Design review of an antibody Fv against an AsnC family transcriptional regulator

The target was an AsnC family transcriptional regulator from Celeribacter persicus, possibly a single domain of it: MTQSTYIRRLERLRKTGIVKTIREEVDWRALGYAVEVSLRITLDKTEPRAFDEFIASAREVPEVISIGTFLGRVDARLLVIARNMADYQRIYRDKILTLPHMTDIEALMQVATIKDSQSVPL

The starting heavy chain (HC) and light chain (LC), each numbered sequentially, were: VH: DVQLQESGPGLVKPSQSLSLTCTVTGYSITKIFPWNWIRQFPGNKLEWMGYIVNDEVISYNPSLKSRISITRDTSKNQFFLQLNSVTTEDTATYYCAIFRGSKDYWGQGTLVTVSA VL: DIVLTQSPTIMSVSPGEKVTLTCSASSSVRTSTLYWYQQKPGSSPKVWIYSTSNLASGVPARFSGSGSGTSYSLTISSMEAEDAASYFCLQLHDGIDTFGGGTKLELK

Predicted structure:
């Protein structure tokens, strides 16, 4: 199975909801993705279609490897991977800024992962 | 409710610079969101000129990139257009705008005439 | 980079007729970033259809949008007098926005 085929299959399983958590995650840096950015998104509260349409559009962006949703000021978080900063800027301008219904985006460059537990705490 | 209002000189001489201000009320310009300049020529053709998101993320129409500058002043909640070395072909109605999917917000537009 | 062509530049239509406005792209464009704008004389443009087929707020249900690749259309199922306006397509690509040349829709 090629790396791109694996990524497509993984995205299908996550989209359907069959797999919600995978303990053995893909090492994106080993695949050549040196940049990882967390985006905090605030959506237009006056548009009732905003959440569903935003999420549907964000799911189609290949470089968005994780989408989290929130109850609060921030409505969603996107995890974006890129090969380098120039590649990230291109993805940001072309694929992120064009997502519908956004009123604010806050970019957080991920520096390190301190804890990444995949097991149930019992 | 978001309101945008263009302001600036209505008449500019050829070879000079065109400078316009967009004043934004009801929404903070510091939100990460494309703040656009668009112009409409006599004959109704629309041209996107560029946008600013913040001081690091700015995009210009390639046809204008040698002459255009878009900046902002967050303390005044304003963003600006400068177009250098204008000719009569730059005569147009200039708009500032933001796009929010199912809704967008445009200023009323300001006519700028380039004439000797 | 991308050129959007709208033809014809003027279209006259009788009340009640079906209207189809077209937007052709010089190369394939994404449906998620294809927009339609309506503009009446003396007013600013307004978003009418976003993401190819989604109606903007307040747009009557007689309007619809479709397309993919290089070919996109805006359809009015039954022309009404208030629909007389100029219509522009817009594509967002690689940080560059491009408007089509527009079609002026007139009531016959």
């Amino acid at each position: 199975m090629t790396q791109s085929t694996y990524i497509r299959r993984l995205e299908r399983l996550r989209k359907t909801g069959i797999v919600k958590t995978i303990r053995e995650e893909v090492d994106w840096r080993a695949l050549g993705y040196a940049v990882e950015v967390s985006l905090r998104i605030t959506l237009d509260k006056t548009e009732p279609r905003a959440f569903d349409e935003f999420i549907a559009s964000a799911r189609e962006v290949p470089e968005v490897i994780s989408i989290g949703t929130f109850l609060g000021r921030v409505d969603a978080r996107l995890l974006v991977i890129a090969r380098n900063m120039a590649d990230y800027q291109r993805i940001y301008r072309d694929k992120i800024l064009t997502l519908p219904h956004m009123t604010d985006i806050e970019a957080l460059m991920q520096v390190a992962t301190i804890k990444d537990s995949q097991s149930v705490p019992l | 409710d978001v309101q945008l209002q263009e302001s600036g000189p209505g008449l500019v001489k050829p070879s000079q610079s065109l400078s316009l201000t967009c004043t934004v009320t009801g929404y903070s310009i510091t939100k990460i969101f494309p703040w656009n300049w668009i112009r409409q020529f006599p004959g109704n053709k629309l041209e996107w000129m560029g946008y600013i998101v913040n001081d690091e993320v700015i995009s210009y129409n390639p046809s204008l990139k040698s002459r255009i500058s878009i900046t902002r002043d967050t303390s005044k909640n304003q963003f600006f257009l400068q177009l250098n070395s204008v000719t009569t072909e730059d005569t147009a109605t200039y708009y500032c705008a933001i796009f929010r999917g199912s809704k967008d917000y445009w200023g009323q537009g300001t006519l700028v005439t380039v004439s000797a | 980079d991308i050129v959007l062509t709208q033809s014809p530049t003027i279209m006259s239509v009788s009340p009640g007729e079906k209207v189809t406005l077209t937007c052709s792209a010089s190369s394939s464009v994404r449906t998620s970033t294809l927009y339609w704008y309506q503009q009446k004389p003396g007013s600013s443009p307004k978003v009418w259809i976003y993401s190819t087929s989604n109606l903007a707020s307040g747009v009557p249900a007689r309007f619809s949008g479709s397309g993919s690749g290089t070919s996109y259309s805006l359809t009015i199922s039954s022309m009404e007098a208030e629909d007389a306006a100029s219509y522009f397509c817009l594509q967002l690509h690689d940080g560059i926005d491009t408007f089509g040349g527009g079609t002026k829709l007139e009531l016959k």

All structures and effects on binding described here were computed, and none was measured.

The first step made HC R100L + LC Y50P in the starting design, and predicted affinity fell sharply. HC R100, in CDR-H3, had rested against target T103, while the framework residue LC Y50 had hydrogen-bonded to target E53 and packed against E53 and H101. Proline can supply neither the hydroxyl nor the broad ring of tyrosine, and leucine lacks arginine's reach. The variant could not be placed reliably on the target, and either change might have been responsible. The starting design remained the template, meaning the best design so far, on which each step was built.

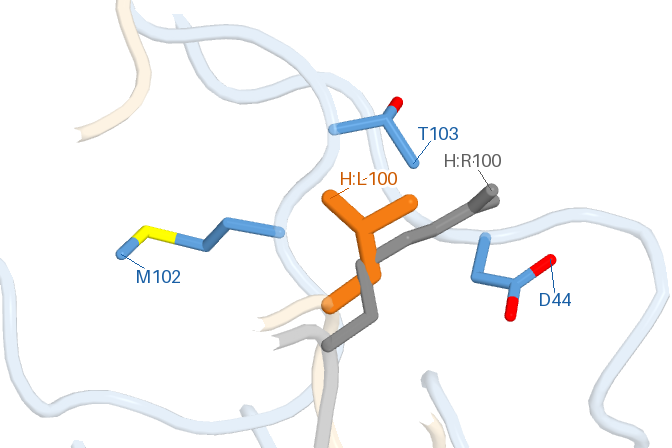
HC R100L is laid onto the template's pose near target D44, M102 and T103, with the old side chain in gray, the new one in orange and target residues in blue. The close-ups each come from a single predicted structure, whose polar contacts are dashed; only those that persist from model to model count as bonds in the text.

With HC F33R + LC S57V, the Fv was predicted to bind much more weakly. HC F33 in CDR-H1 had lain against target M102, and LC S57 in CDR-L2 had formed a hydrogen bond with target E47. The pair put a charge where a ring had met a nonpolar side chain and also removed a hydroxyl. Both were plausible costs, but no dependable complex emerged to show what had happened, and the pair was dropped.

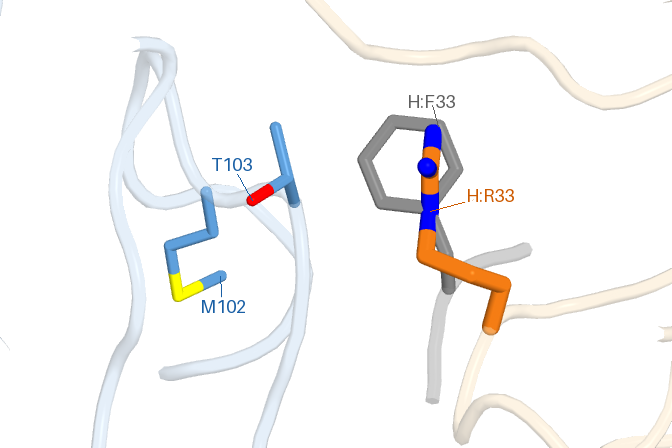
HC F33R is shown with target M102 and T103.

Next came LC G95M + LC D97E, both in CDR-L3, and predicted affinity rose. The glycine had only grazed target R93 and D94, whereas methionine lay along Q89, R90 and R93 of the same helix and made a backbone hydrogen bond to target D94. The long side chains of arginine and glutamine offer carbon surfaces that a flexible methionine can cover. LC D97 had held no lasting contact, but glutamate, one carbon longer, formed a salt bridge with target R93.

The interface also shifted elsewhere. HC I32 gained packing and a backbone hydrogen bond with target Y92, and HC F33 reached target L97. Lost were the packing of HC Y27 on target T103, the hydrogen bond from HC S102 to target E47 and the salt bridge from HC K103 to target D44. Closer engagement of the helix seemed to outweigh those losses, although the credit could not be divided between the changes. Both entered the template.

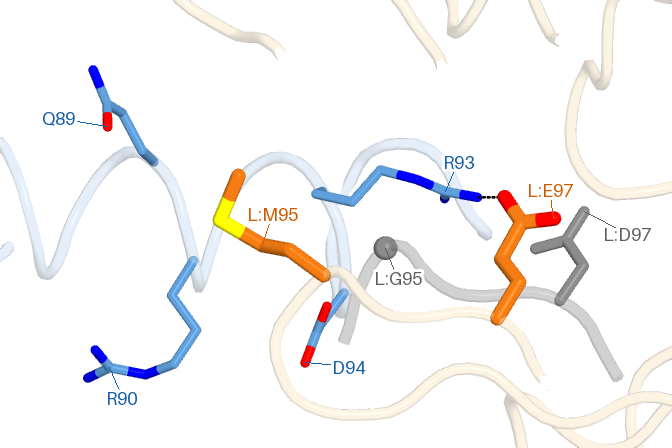
LC G95M + LC D97E is shown with target Q89, R90, R93 and D94.

HC F33V + LC Y35P brought a steep fall in predicted affinity. In the template, HC F33 spanned target L97 and the stretch from M102 to I105, where a loop runs into a strand. Valine is nonpolar too, but probably too small to cover that surface. LC Y35 had only brushed target T98, though proline there might have disturbed the end of CDR-L1. With no trustworthy model of the complex, the causes could not be separated, and neither change was kept.

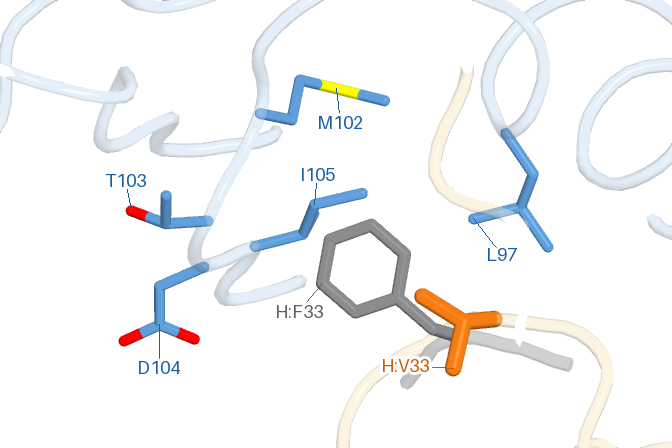
HC F33V is laid onto the template's pose beside target L97 and M102 to I105.

The single change LC L92Y was predicted to weaken binding greatly. This CDR-L3 leucine had packed against target R93 and D94, and with tyrosine the Fv no longer settled convincingly on the target. The larger, rigid ring may not have fitted between the loop and the helix. Leucine stayed.

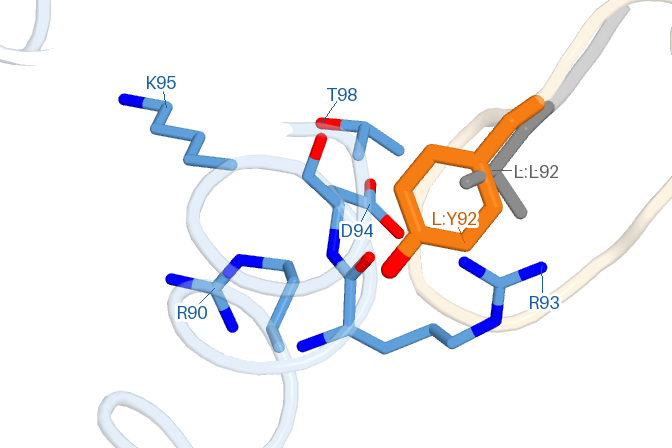
LC L92Y is laid onto the template's pose near target R90, R93, D94, K95 and T98.

After HC P34L, predicted affinity was again far below the template's. The CDR-H1 proline had sat against target R93 and L97. Leucine kept the nonpolar character but added bulk and released the backbone constraint, which may have helped position neighboring HC F33. That remained an inference, since the variant's placement was uncertain. Proline was retained.

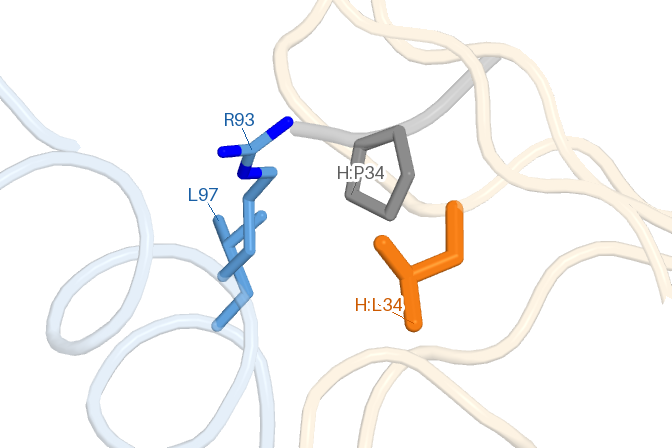
HC P34L is shown with target R93 and L97.

LC L92M was tried next, and predicted affinity dropped steeply. Methionine gave up leucine's packing on target R93 and D94 and merely skimmed target T98, while nearby LC M95 lost its contact with target Q89. Nonpolar character alone was evidently insufficient, and a compact, branched shape may have been needed to seat CDR-L3 on the helix. The template was unchanged.

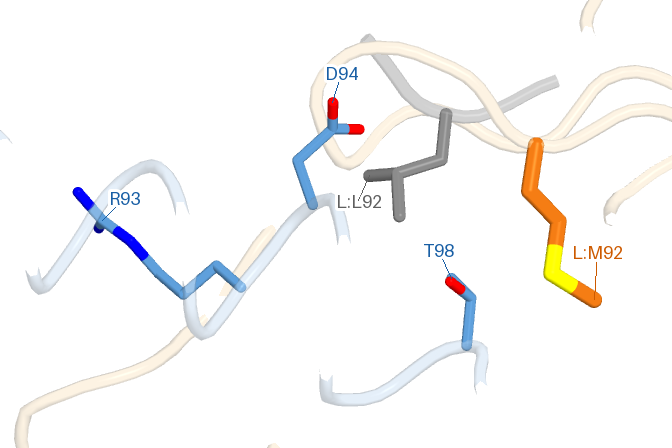
LC L92M is shown with target R93, D94 and T98.

The variant with HC I32M + LC L92I was predicted to bind more tightly. Isoleucine at LC 92 preserved the packing on target R93 and D94, consistent with a preference for branched nonpolar side chains. Methionine at HC 32, in CDR-H1, kept the backbone hydrogen bond to target Y92 but lost the earlier packing on Y92 and I105. Elsewhere, LC R30 began to pack against target K95. These contacts did not clearly explain the gain, and neither change was tested alone. Both were carried forward.

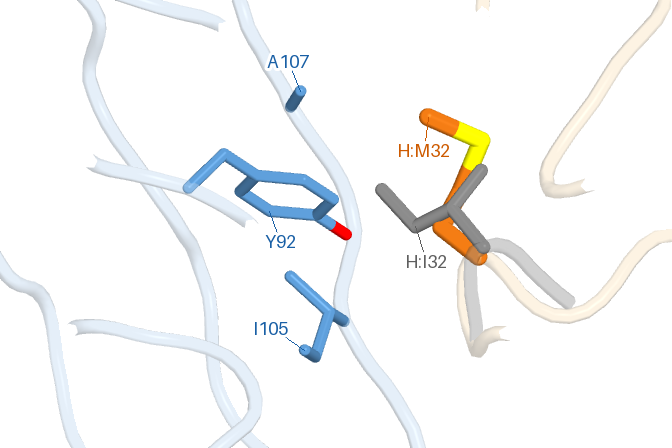
HC I32M is shown with target Y92, I105 and A107.

For LC D94W + LC E97Y, predicted affinity fell a long way. LC D94 had packed against target R90, formed a salt bridge with it and made a backbone hydrogen bond to target D94. LC E97 had paired with target R93. Large neutral rings removed both charge pairings and may also have crowded the helix. No reliable bound arrangement was found, and the template kept both acidic residues.

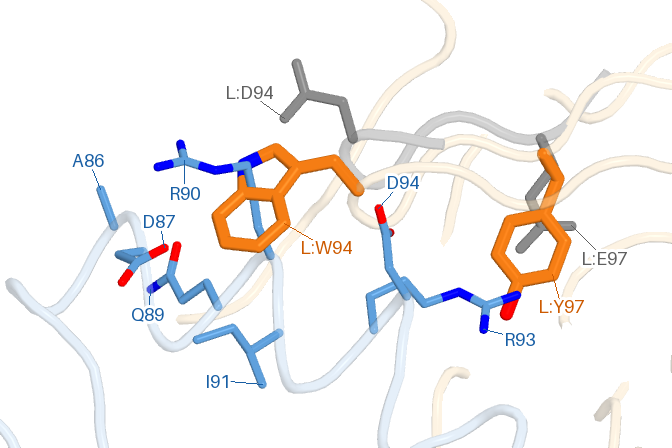
LC D94W + LC E97Y is laid onto the template's pose along the target helix that includes R90, R93 and D94.

LC L55Y left predicted affinity about where it was. Leucine and tyrosine at this CDR-L2 position made the same backbone hydrogen bond to target R49. A contact through the main chain can be indifferent to the side chain, and the ring found no new partner. The change was not adopted.

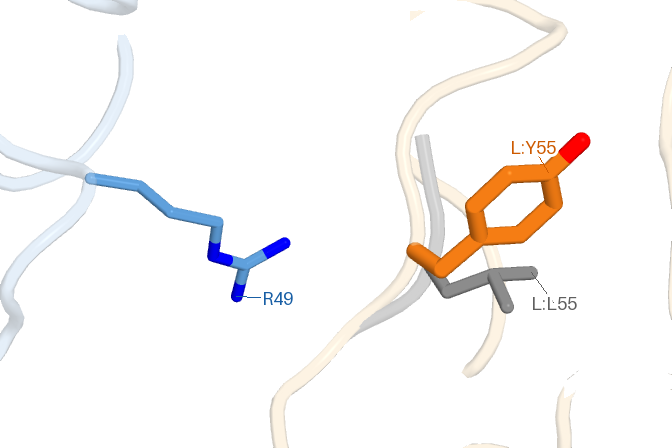
LC L55Y is shown with target R49.

HC R100G + LC R30V gave a design predicted to bind far more weakly. HC R100 had packed on target T103, and LC R30 in CDR-L1 had hydrogen-bonded to the backbone of target D94 while lying against K95. Glycine offers no side chain for packing and can loosen a loop, and valine has neither arginine's length nor its hydrogen-bond donors. The complex could not be modelled with confidence. Both replacements of HC R100 had now accompanied large losses, but always alongside another change, so its own importance was unsettled. Both arginines stayed.

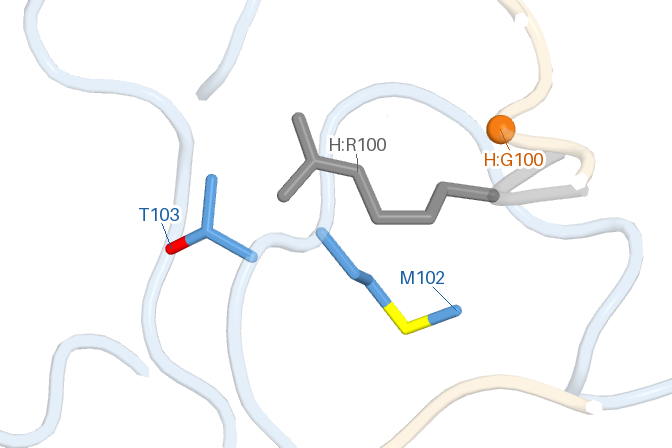
HC R100G is laid onto the template's pose near target M102 and T103.

Predicted affinity under HC K31G + LC S32L fell heavily. HC K31 in CDR-H1 had packed against target D104 and formed a salt bridge with it, whereas glycine made no lasting contact. HC Y27 picked up a hydrogen bond to that aspartate, apparently without making up the loss. In CDR-L1, serine had grazed target T98, and leucine added only glancing contacts with target S57 and E60. The missing salt bridge was the most evident explanation, though it was not isolated. The pair was set aside.

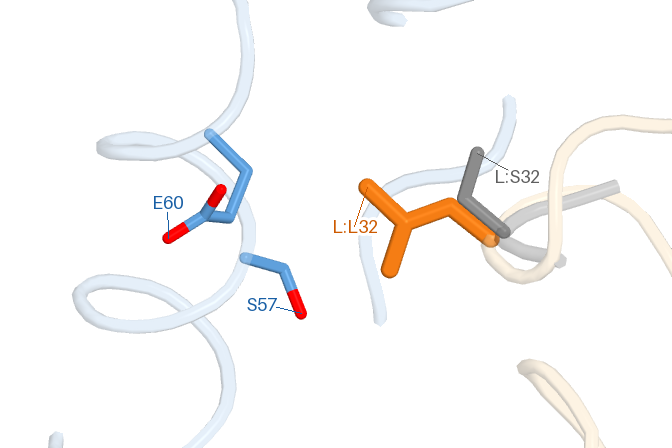
LC S32L is shown with target S57 and E60.

The following step combined HC F33K + HC S102P, and binding was predicted to be much weaker. Lysine replaced the ring that covered target L97 and M102 to I105 with a narrow, charged chain. HC S102 in CDR-H3 had packed on target P100 and hydrogen-bonded to both the backbone and side chain of H101, and proline has no donor to offer. No credible complex was obtained, and neither change was kept. Arginine, valine and lysine at HC 33 had all appeared in much weaker predicted binders, which suggested a need for the ring, although each had come with a second change.

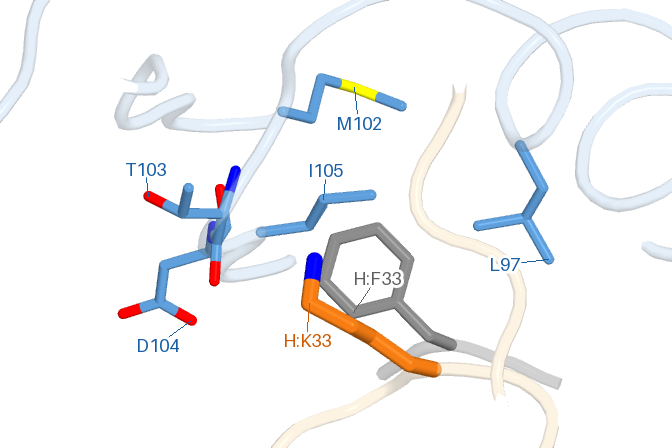
HC F33K is laid onto the template's pose beside target L97 and M102 to I105.

LC I92Q lowered predicted affinity by a wide margin. Glutamine traded isoleucine's packing on target R93 and D94 for a hydrogen bond to that aspartate and contact with target T98. HC P34 and HC Y51 lost their packing on target R93, and HC V57 moved from target Q89 to R93. HC K103 regained its salt bridge with target D44, but LC D94 came close to the like-charged target D94. The new polar contacts apparently could not compensate for a poorer fit against the helix. Like methionine, the longer side chain had drifted toward target T98, and isoleucine was kept.

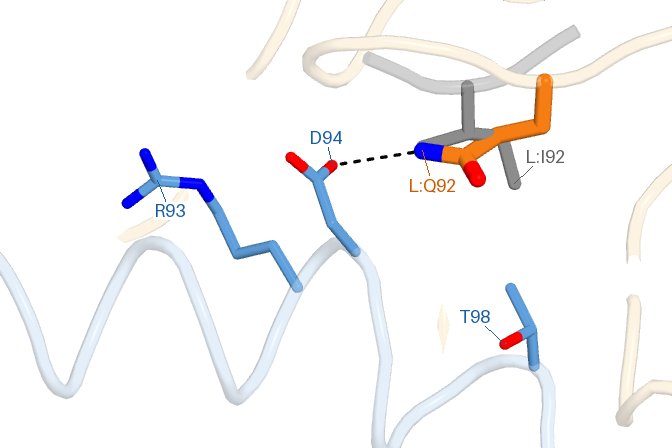
LC I92Q is shown with target R93, D94 and T98.

With HC V57F, predicted affinity rose. Valine at this CDR-H2 position had packed only on target Q89 in the template. Phenylalanine held that contact and also reached target Y92, about one helical turn along. The larger ring probably helped by covering more of the helix and meeting another aromatic side chain. Since it was made alone, the gain could be assigned to this change, which joined the template.

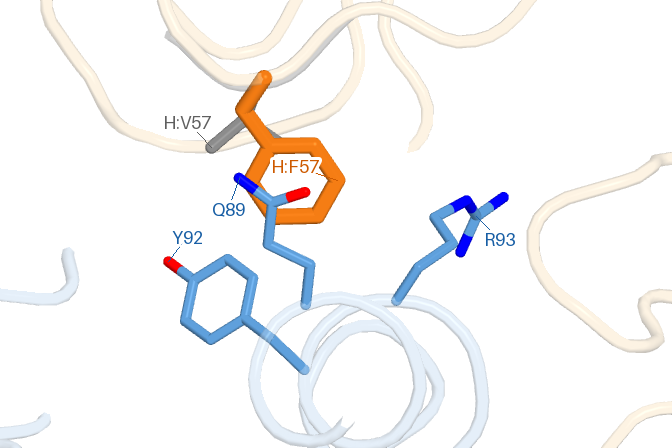
HC V57F is shown with target Q89, Y92 and R93.

At the adjacent position, HC E56S made no appreciable difference to predicted affinity. Serine kept the backbone hydrogen bond that glutamate had made to target Q89, suggesting that the charge and length of this side chain mattered little. Glutamate remained in the template.

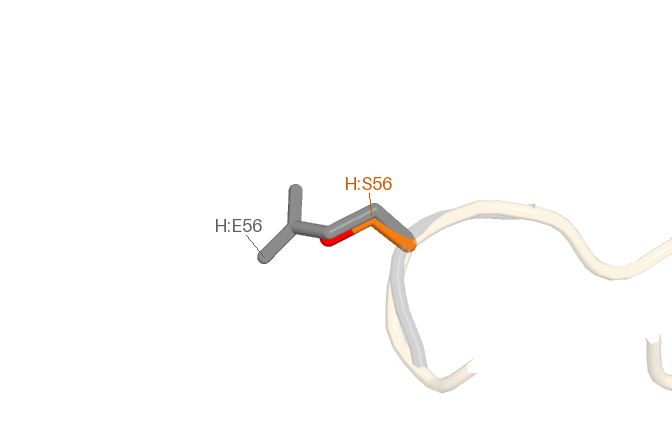
HC E56S is shown with no target residue close enough to be drawn.

HC Y27T + LC M95Y produced a large drop in predicted affinity. HC Y27 in CDR-H1 had hydrogen-bonded to the backbone of target T103, and threonine's hydroxyl was probably too close to its own main chain to do the same. LC M95 had followed the surface of target Q89, R90 and R93, where a rigid ring might have fitted less well. The variant's position on the target was too uncertain to tell these effects apart, and it was discarded.

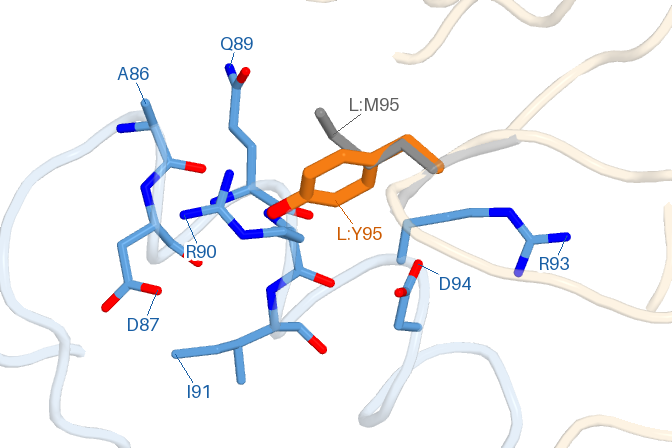
LC M95Y is laid onto the template's pose along the target helix that includes Q89, R90, R93 and D94.

The best design overall carried HC I32M + HC V57F + LC L92I + LC G95M + LC D97E. It had a confidently modelled interface and was predicted to bind far more tightly than the starting design.

Its sequences were: VH: DVQLQESGPGLVKPSQSLSLTCTVTGYSITKMFPWNWIRQFPGNKLEWMGYIVNDEFISYNPSLKSRISITRDTSKNQFFLQLNSVTTEDTATYYCAIFRGSKDYWGQGTLVTVSA VL: DIVLTQSPTIMSVSPGEKVTLTCSASSSVRTSTLYWYQQKPGSSPKVWIYSTSNLASGVPARFSGSGSGTSYSLTISSMEAEDAASYFCLQIHDMIETFGGGTKLELK

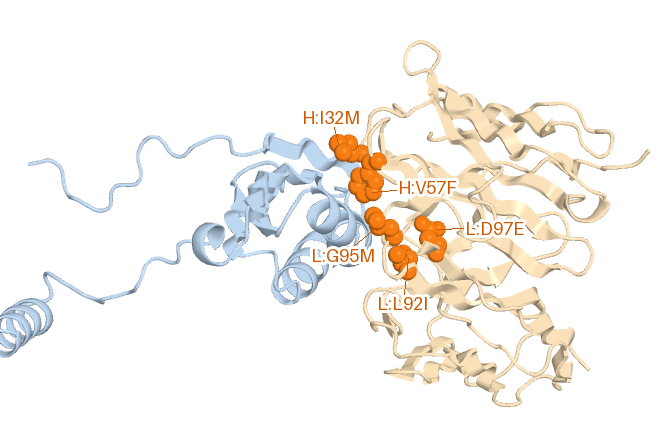
The whole final complex is shown with the target in pale blue, the binder in pale orange and the side chains that differ from the start as orange spheres.

Overall, the predictions favored close packing and complementary charge along the target helix from Q89 to K95. This meant a phenylalanine at HC 57 against target Q89 and Y92, proline at HC 34 against target R93 and L97, and leucine or isoleucine at LC 92 against target R93 and D94. Each of those preferences had support from single changes. Paired changes also favored a flexible methionine at LC 95, acidic residues at LC 94 and LC 97 facing target R90 and R93, and a long hydrogen-bond donor at LC 30. Methionine at HC 32 came with a gain, but its role was unclear.

Along the target's following loop and strand, the favored designs kept an aromatic ring at HC 33 over L97 and M102 to I105, a positive charge at HC 31 for D104, and HC Y27 and HC R100 at T103. They also kept hydroxyls at HC 102 and LC 50 for target H101, with the latter reaching E53 as well. This evidence all came from paired changes. LC 55 and HC 56, which bound through their backbones, tolerated the replacements tried. The predictions argued against tyrosine, methionine or glutamine at LC 92 and leucine at HC 34. Less directly, they discouraged removing the charge pairs, shrinking or charging HC 33, putting large rings at LC 94, 95 or 97, and introducing proline at contact positions.